The target is the anti-sigma B factor antagonist of Pseudidiomarina aestuarii.

Target sequence: MAATATWSPQEDATVIALSGPLDRNSVPALWQERAKWLAGEGDLTLHLADVEKVDSAGVALLIQAQKILKQQRRTLKLQQANRQLRAIVEVSGVADLLNFND

Starting nanobody, numbered sequentially along the chain: EVQLQESGGGLVQAGGSLRLSCAASGSILSTNSVGWYRQAPGKQREVVAVILTSGSTRYVDSVKGRFTISRDNAKNTVYLQMNSLKPEDTAVYYCNVLYFNINAPDEWGKGTLVTVSS

In silico complex, binder last:
């Protein structure tokens, strides 16, 4: 089972794919690299198809990333979020803070 | 060592009811949003119900109308009342605080097994 979250640039420079868990074990390390995967000028899309387990720390990472981009007048878009991520966001009452784009 | 202790699970026939309890030392259950989660065999742990610090409750669609989360602040205890149980509800049930922090603690209790027979 993967214990680390990773990020990779995609062919579209505005898209970053995240892989592995987005939970309280994996999120701190991924967050430390945020300057790299949030880099750029325009809107950013995080492609989440390969994200595995998710908890509220993963949601916190996404909310904080959105706040950083908003201060830069950029939008964070989330693609292919799995059921666990969508469920936590919905039951936590923070769905309006995130932009699910498919 | 474990701050959270789940109880109340058992074997029940479909249509039956169970009430789960979540206890913790200190006040972590009364000062935070708390969720109930479940993990079915071969599946990942998933949230089913949350009680927010405001007292508002929220549920995933699969349990709406059947499950009720509640909190007794005097007892520092959170409950999950499960009615109209289905075999699909069979899982180990866990409670935990919803930490909306990048550096949230990763501590879970042992859970409580709920088995629903058809």
């Amino acid at each position: 089972m993967a214990a680390t979250a990773t990020w990779s640039p995609q062919e579209d420079a505005t898209v970053i794919a995240l892989s592995g868990p987005l939970d309280r074990n994996s999120v701190p390390a991924l967050w430390q690299e945020r300057a790299k995967w949030l880099a750029g000028e325009g809107d950013l899309t995080l492609h989440l198809a390969d994200v595995e387990k998710v908890d509220s720390a993963g949601v916190a990472l996404l909310i904080q990333a959105q706040k950083i981009l908003k201060q830069q007048r950029r939008t964070l878009k989330l693609q292919q979020a799995n059921r666990q991520l969508r469920a936590i966001v919905e039951v936590s009452g923070v769905a309006d803070l995130l932009n699910f784009n498919d | 060592e474990v701050q959270l202790q789940e109880s109340g699970g058992g074997l029940v026939q479909a249509g039956g009811s169970l009430r789960l309890s979540c206890a913790a030392s200190g006040s972590i259950l009364s000062t935070n949003s708390v969720g109930w989660y479940r993990q079915a065999p071969g599946k990942q742990r998933e949230v089913v119900a949350v009680i927010l610090t405001s007292g508002s409750t929220r549920y995933v669609d699969s349990v709406k109308g059947r499950f009720t989360i509640s909190r007794d602040n005097a007892k520092n205890t959170v409950y999950l009342q499960m009615n109209s149980l289905k075999p699909e509800d069979t899982a180990v049930y866990y409670c935990n605080v919803l930490y909306f922090n990048i550096n949230a603690p990763d501590e879970w209790g042992k859970g409580t097994l709920v088995t629903v027979s058809s």

All structures and binding outcomes here come from computation, not measurement.

## Step 1: R58→E + V97→G + F100→H

The binder's R58, in CDR2, hydrogen-bonds to the backbone of target E90 and rests on V91. In CDR3, V97 grazes target R24, while F100 lies against target S56, V59 and S92. Together, the mutations make for a much worse predicted binder. No reliable pose emerges, and the three effects cannot be separated.

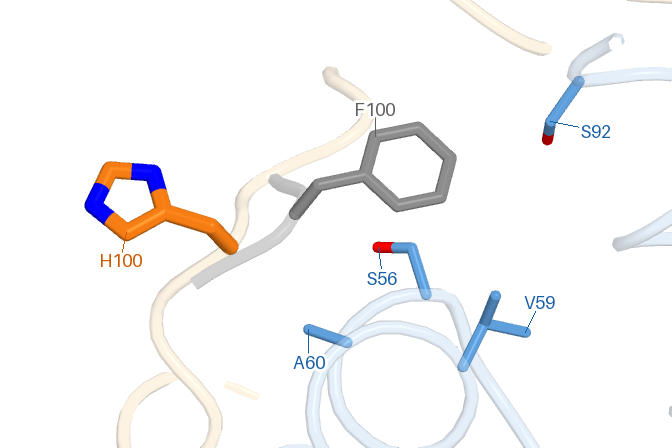
F100→H laid onto the earlier pose, with the old side chain gray, the new one orange, and target S56, V59, A60 and S92 blue. Throughout, dashed lines are the polar contacts of just the one model drawn; a bond that most other predictions lack is treated as absent in the text.

## Step 2: F100→Y

This mutation adds a hydroxyl to the ring beside target V59. Compared with the incumbent, still the starting design, the variant shows a large predicted loss of affinity and cannot be placed with confidence. The site may lack room or a partner for the hydroxyl.

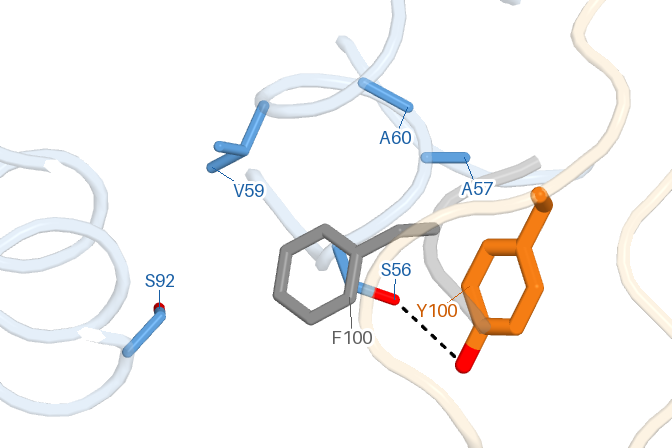
F100→Y near target S56, V59, A60 and S92.

## Step 3: A104→L

In CDR3, A104 only brushes target R24 and A57. With leucine here, the modelled interaction is favoured, and the variant becomes the incumbent. L104 packs against target R24, S56 and A57, while binder L98 gains contact with target S92, and F100 with A60 and V94. The larger side chain probably fills spare space and helps seat the loop.

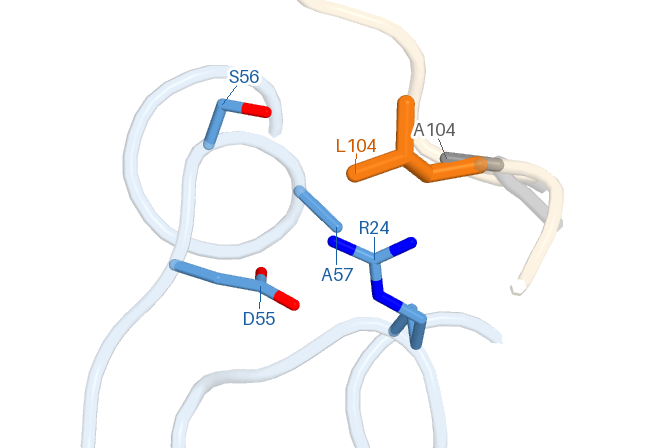
A104→L near target R24, D55, S56 and A57.

## Step 4: F100→S

F100 now touches target S56, V59, A60, S92 and V94. Grafting serine onto the incumbent greatly loosens its predicted grip, leaving no dependable pose. A small polar residue presumably leaves this largely nonpolar patch uncovered.

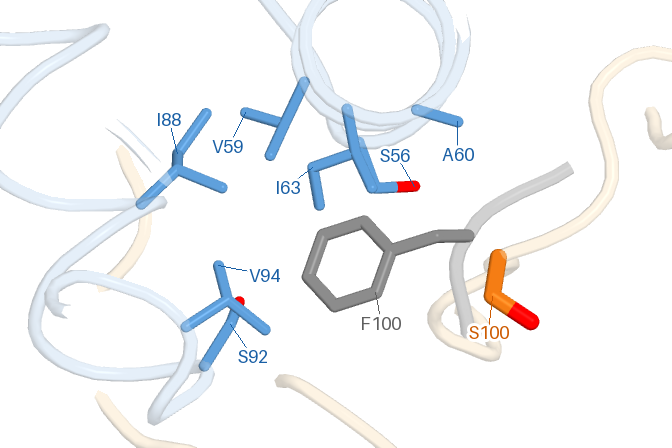
F100→S near target V59, A60, S92 and V94.

## Step 5: R58→M

Binder R58 still engages the backbone of target E90 and the side of V91. Methionine makes for a far worse predicted binder, with no trustworthy pose. It retains a long chain, so the missing positive, hydrogen-bonding tip is the likely cause.

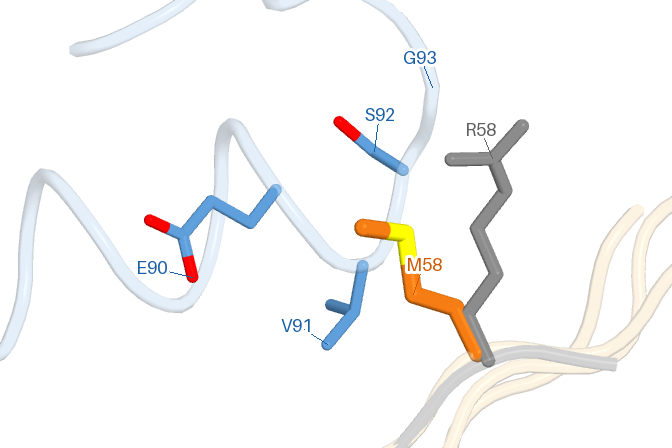
R58→M laid onto the earlier pose, near target E90, V91 and G93.

## Step 6: Y59→I

Y59, in CDR2, makes only glancing contact with target V91. The isoleucine variant shows a steep drop in computed affinity, and its placement is uncertain. So light a contact does not explain this; the tyrosine may support the nanobody's own structure.

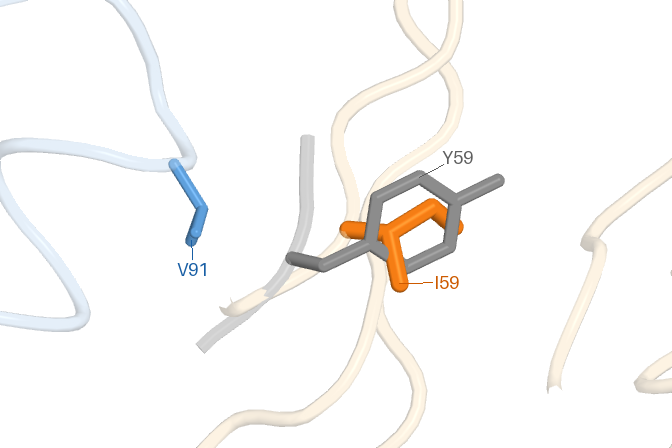
Y59→I near target V91.

## Step 7: N101→L + I102→L + L104→V

Binder N101 skims target S56, A57 and A60. I102 nestles among target V27, W31, A60, L61 and Q64, and L104 meets R24, S56 and A57. With all three replaced, the modelled interaction is strongly disfavoured and no pose is convincing. The new residues are all hydrophobic, so shape may matter as much as greasiness.

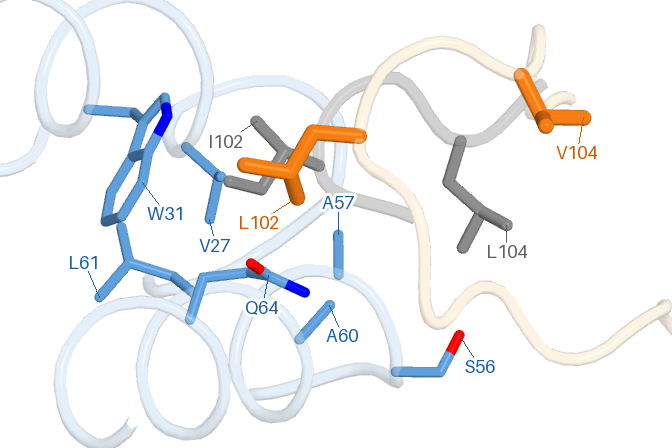
I102→L and L104→V near target V27, W31, A57 and L61.

## Step 8: L98→F

L98, in CDR3, leans on target S92. Introducing phenylalanine sharply weakens the incumbent's predicted hold, and the complex has no reliable arrangement. A rigid ring may be too bulky here.

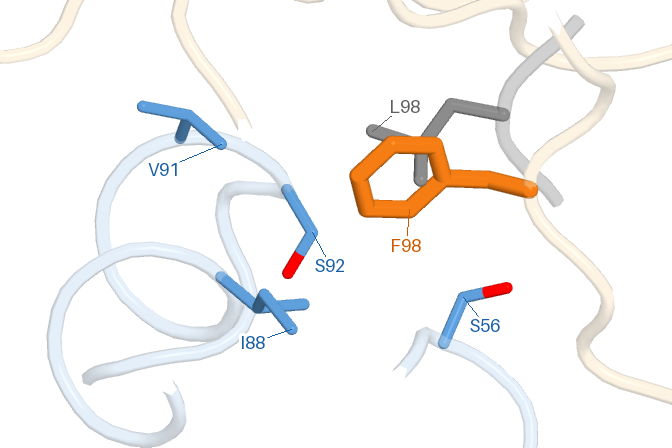
L98→F near target I88, V91 and S92.

## Step 9: N103→I

N103, also in CDR3, lies just within reach of target P28. Isoleucine yields a much poorer predicted binder without a settled pose. The contacts offer little explanation, though asparagine can adopt loop conformations that a beta-branched residue resists.

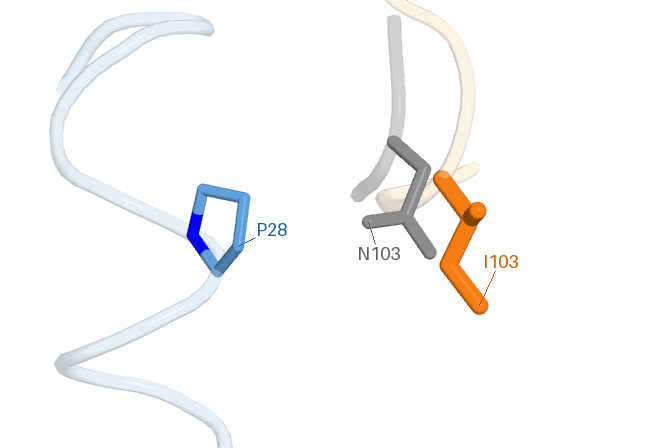
N103→I near target P28.

## Step 10: R58→F + N101→S + N103→F

Binder R58 contacts target E90 and V91, whereas N101 and N103 only graze the target, around A57 and P28 respectively. Relative to the incumbent, this variant loses much of its predicted affinity and lacks a credible pose. Removing the arginine could suffice, as step 5 suggests, but no mutation is isolated.

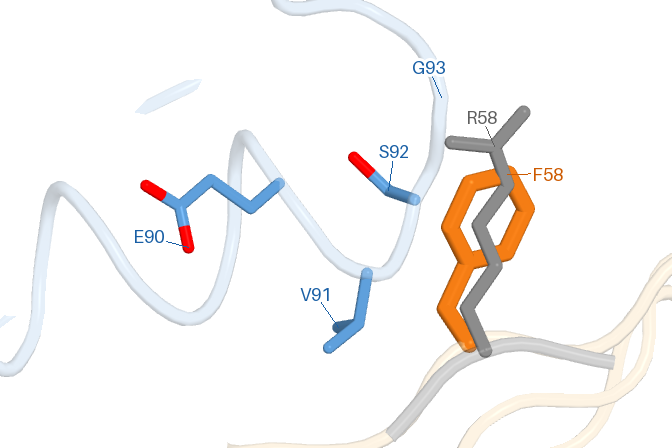
R58→F laid onto the earlier pose, near target E90, V91 and G93.

## Step 11: F100→L

F100 covers the target patch formed by S56, V59, A60, S92 and V94. Under the leucine variant, predicted binding is favoured, and it takes over as incumbent.

L100 keeps only target S56, V59 and S92. Binder R58 gains a salt bridge to target E90, and L104 a backbone hydrogen bond to R24. In the framework, R45 loses its backbone bond to target Q84, and V47 its packing on A87 and I88. Leucine stays nonpolar, unlike serine, and its smaller size may let the binder settle differently.

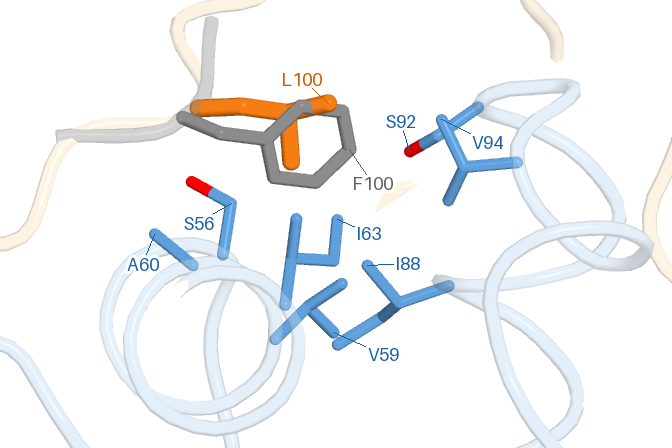
F100→L near target S56, V59, A60 and S92.

## Step 12: L52→H + N101→S + L104→A

L52, in CDR2, now hardly reaches target V91 and S92, and N101 still skims S56, A57 and A60. L104 packs against target R24 and A57, its backbone bonding to R24. Grafting on these mutations improves the modelled grip, and all three carry forward.

H52 hydrogen-bonds to the backbone of target V91 and packs against S92. S101 remains peripheral, and A104 keeps only packing on R24. Binder V47 regains target I88, while R58 loses its bond to the E90 backbone. The histidine's bond is a plausible source of the gain, but is not tested alone. Leucine at 104, helpful earlier, is dispensable in this combination.

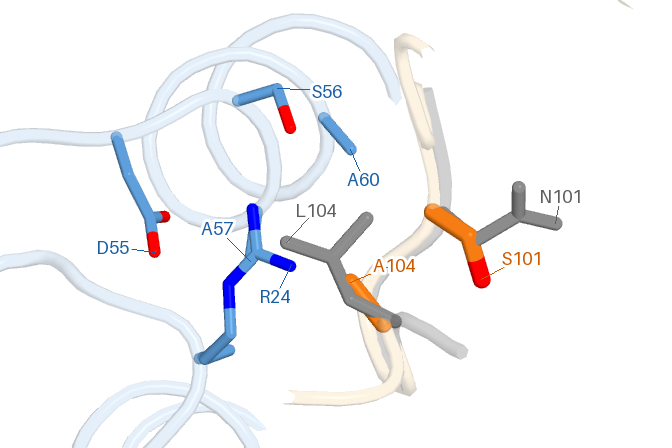
L104→A and N101→S near target R24, S56, A57 and A60.

## Step 13: Y59→W + L98→P + I102→T

Binder Y59 brushes target V91, L98 rests on S92, and I102 fills the site beside V27, W31 and L61. The trio makes for a far weaker predicted binder with no dependable pose. Proline may distort CDR3 and threonine brings polarity to a greasy site, though any of the three could be responsible.

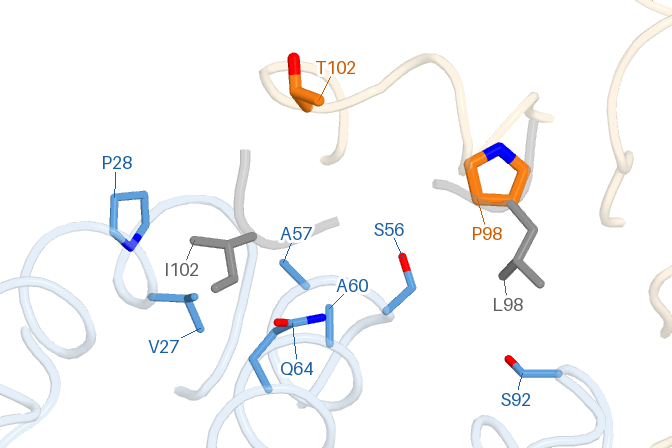
I102→T and L98→P laid onto the earlier pose, near target V27, A60, Q64 and S92.

## Step 14: A104→D

Binder A104 sits against target R24. The aspartate variant shows a large loss of computed affinity against the incumbent. D104 hydrogen-bonds to target S56, and binder D106 forms a salt bridge with R24, but the new carboxylate lies close to target D55. Repulsion between like charges probably outweighs both gains.

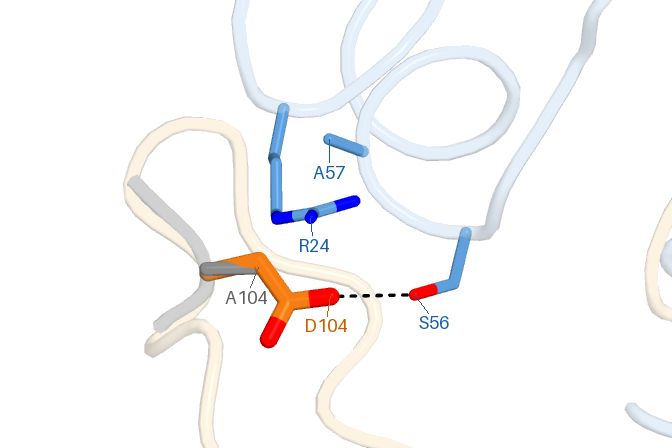
A104→D near target R24, S56 and A57.

## Step 15: L100→I + A104→G + D106→V

In the incumbent, L100 packs against target V59, while A104 and D106 both touch R24. With these replacements, the predicted interaction is heavily disfavoured. I100 reaches target S56, V59 and A60, and binder V47 adds A87. However, G104 and V106 only graze R24, and I102 loses target Q64. Weaker contact around R24 and a more flexible loop may both contribute.

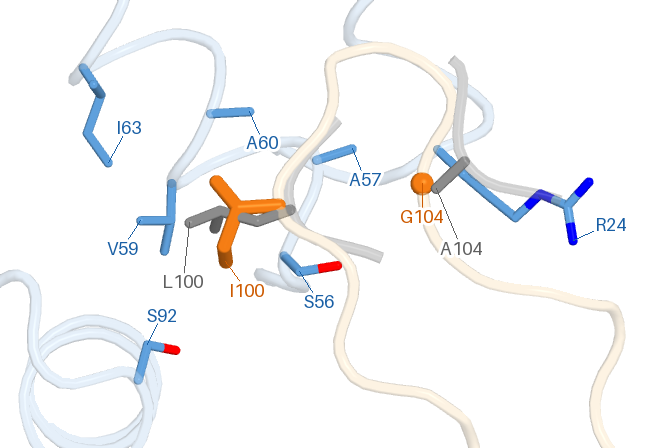
L100→I and A104→G near target R24, S56, V59 and A60.

## Step 16: I102→Y

Binder I102 contacts target V27, W31, A60, L61 and Q64. Substituting tyrosine loosens the computed grip considerably. Y102 keeps V27 and W31, hydrogen-bonds to the latter and reaches A57, but gives up A60, L61 and Q64. The ring apparently fits less snugly, and new bonds from the binder's A104 backbone and D106 to target R24 do not compensate.

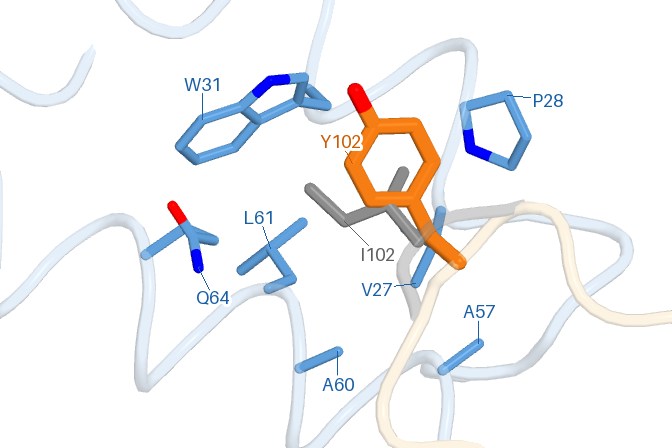
I102→Y near target V27, W31, A60 and L61.

## Step 17: H52→L + L100→F + N103→Y

Binder H52 bonds to the backbone of target V91 and touches S92, L100 meets V59, and N103 grazes P28. The combination makes for a much worse predicted binder. F100 covers target S56, V59 and S92, and Y103 packs against P28, but L52 cannot make the hydrogen bond. Binder R58, L98 and A104 also lose packing on target G93, S92 and R24, respectively. Undoing two previously accepted mutations may account for the decline, though tyrosine could contribute.

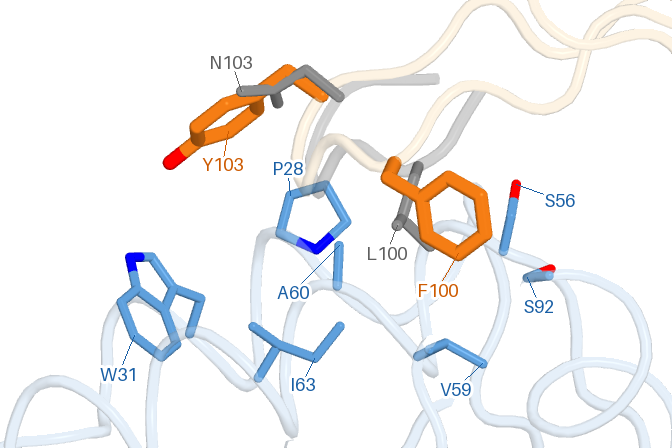
L100→F and N103→Y near target P28, S56, V59 and S92.

## What this target wants

The best design comes from step 12 and differs from the start by L52→H + F100→L + N101→S. It has a confidently modelled interface and far better predicted binding than the start.

Final sequence: EVQLQESGGGLVQAGGSLRLSCAASGSILSTNSVGWYRQAPGKQREVVAVIHTSGSTRYVDSVKGRFTISRDNAKNTVYLQMNSLKPEDTAVYYCNVLYLSINAPDEWGKGTLVTVSS

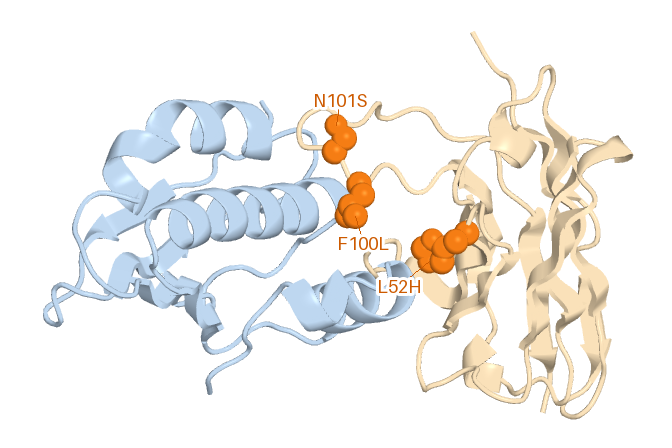
The final complex, with the target pale blue, the binder pale orange and side chains that differ from the start as orange spheres.

The predictions favour aliphatic side chains in CDR3: isoleucine at 102 against target V27, W31, A60 and L61, leucine at 100 against V59, and leucine at 98 against S92. Alanine or leucine suits 104, beside target R24. The backbones of binder Y99 and P105 add hydrogen bonds to target S56 and R24.

Around target V91, they favour arginine at 58 and, less certainly, histidine at 52, with binder V47 and V50 supplying nonpolar packing. Framework E46 pairs with target R83.

They disfavour serine or tyrosine at 100, aromatic rings at 98 and 102, loss of the arginine at 58, and negative charge near target D55. Even the lightly contacting Y59 and N103 are best retained, since every tested variant that changes them is predicted to bind far worse.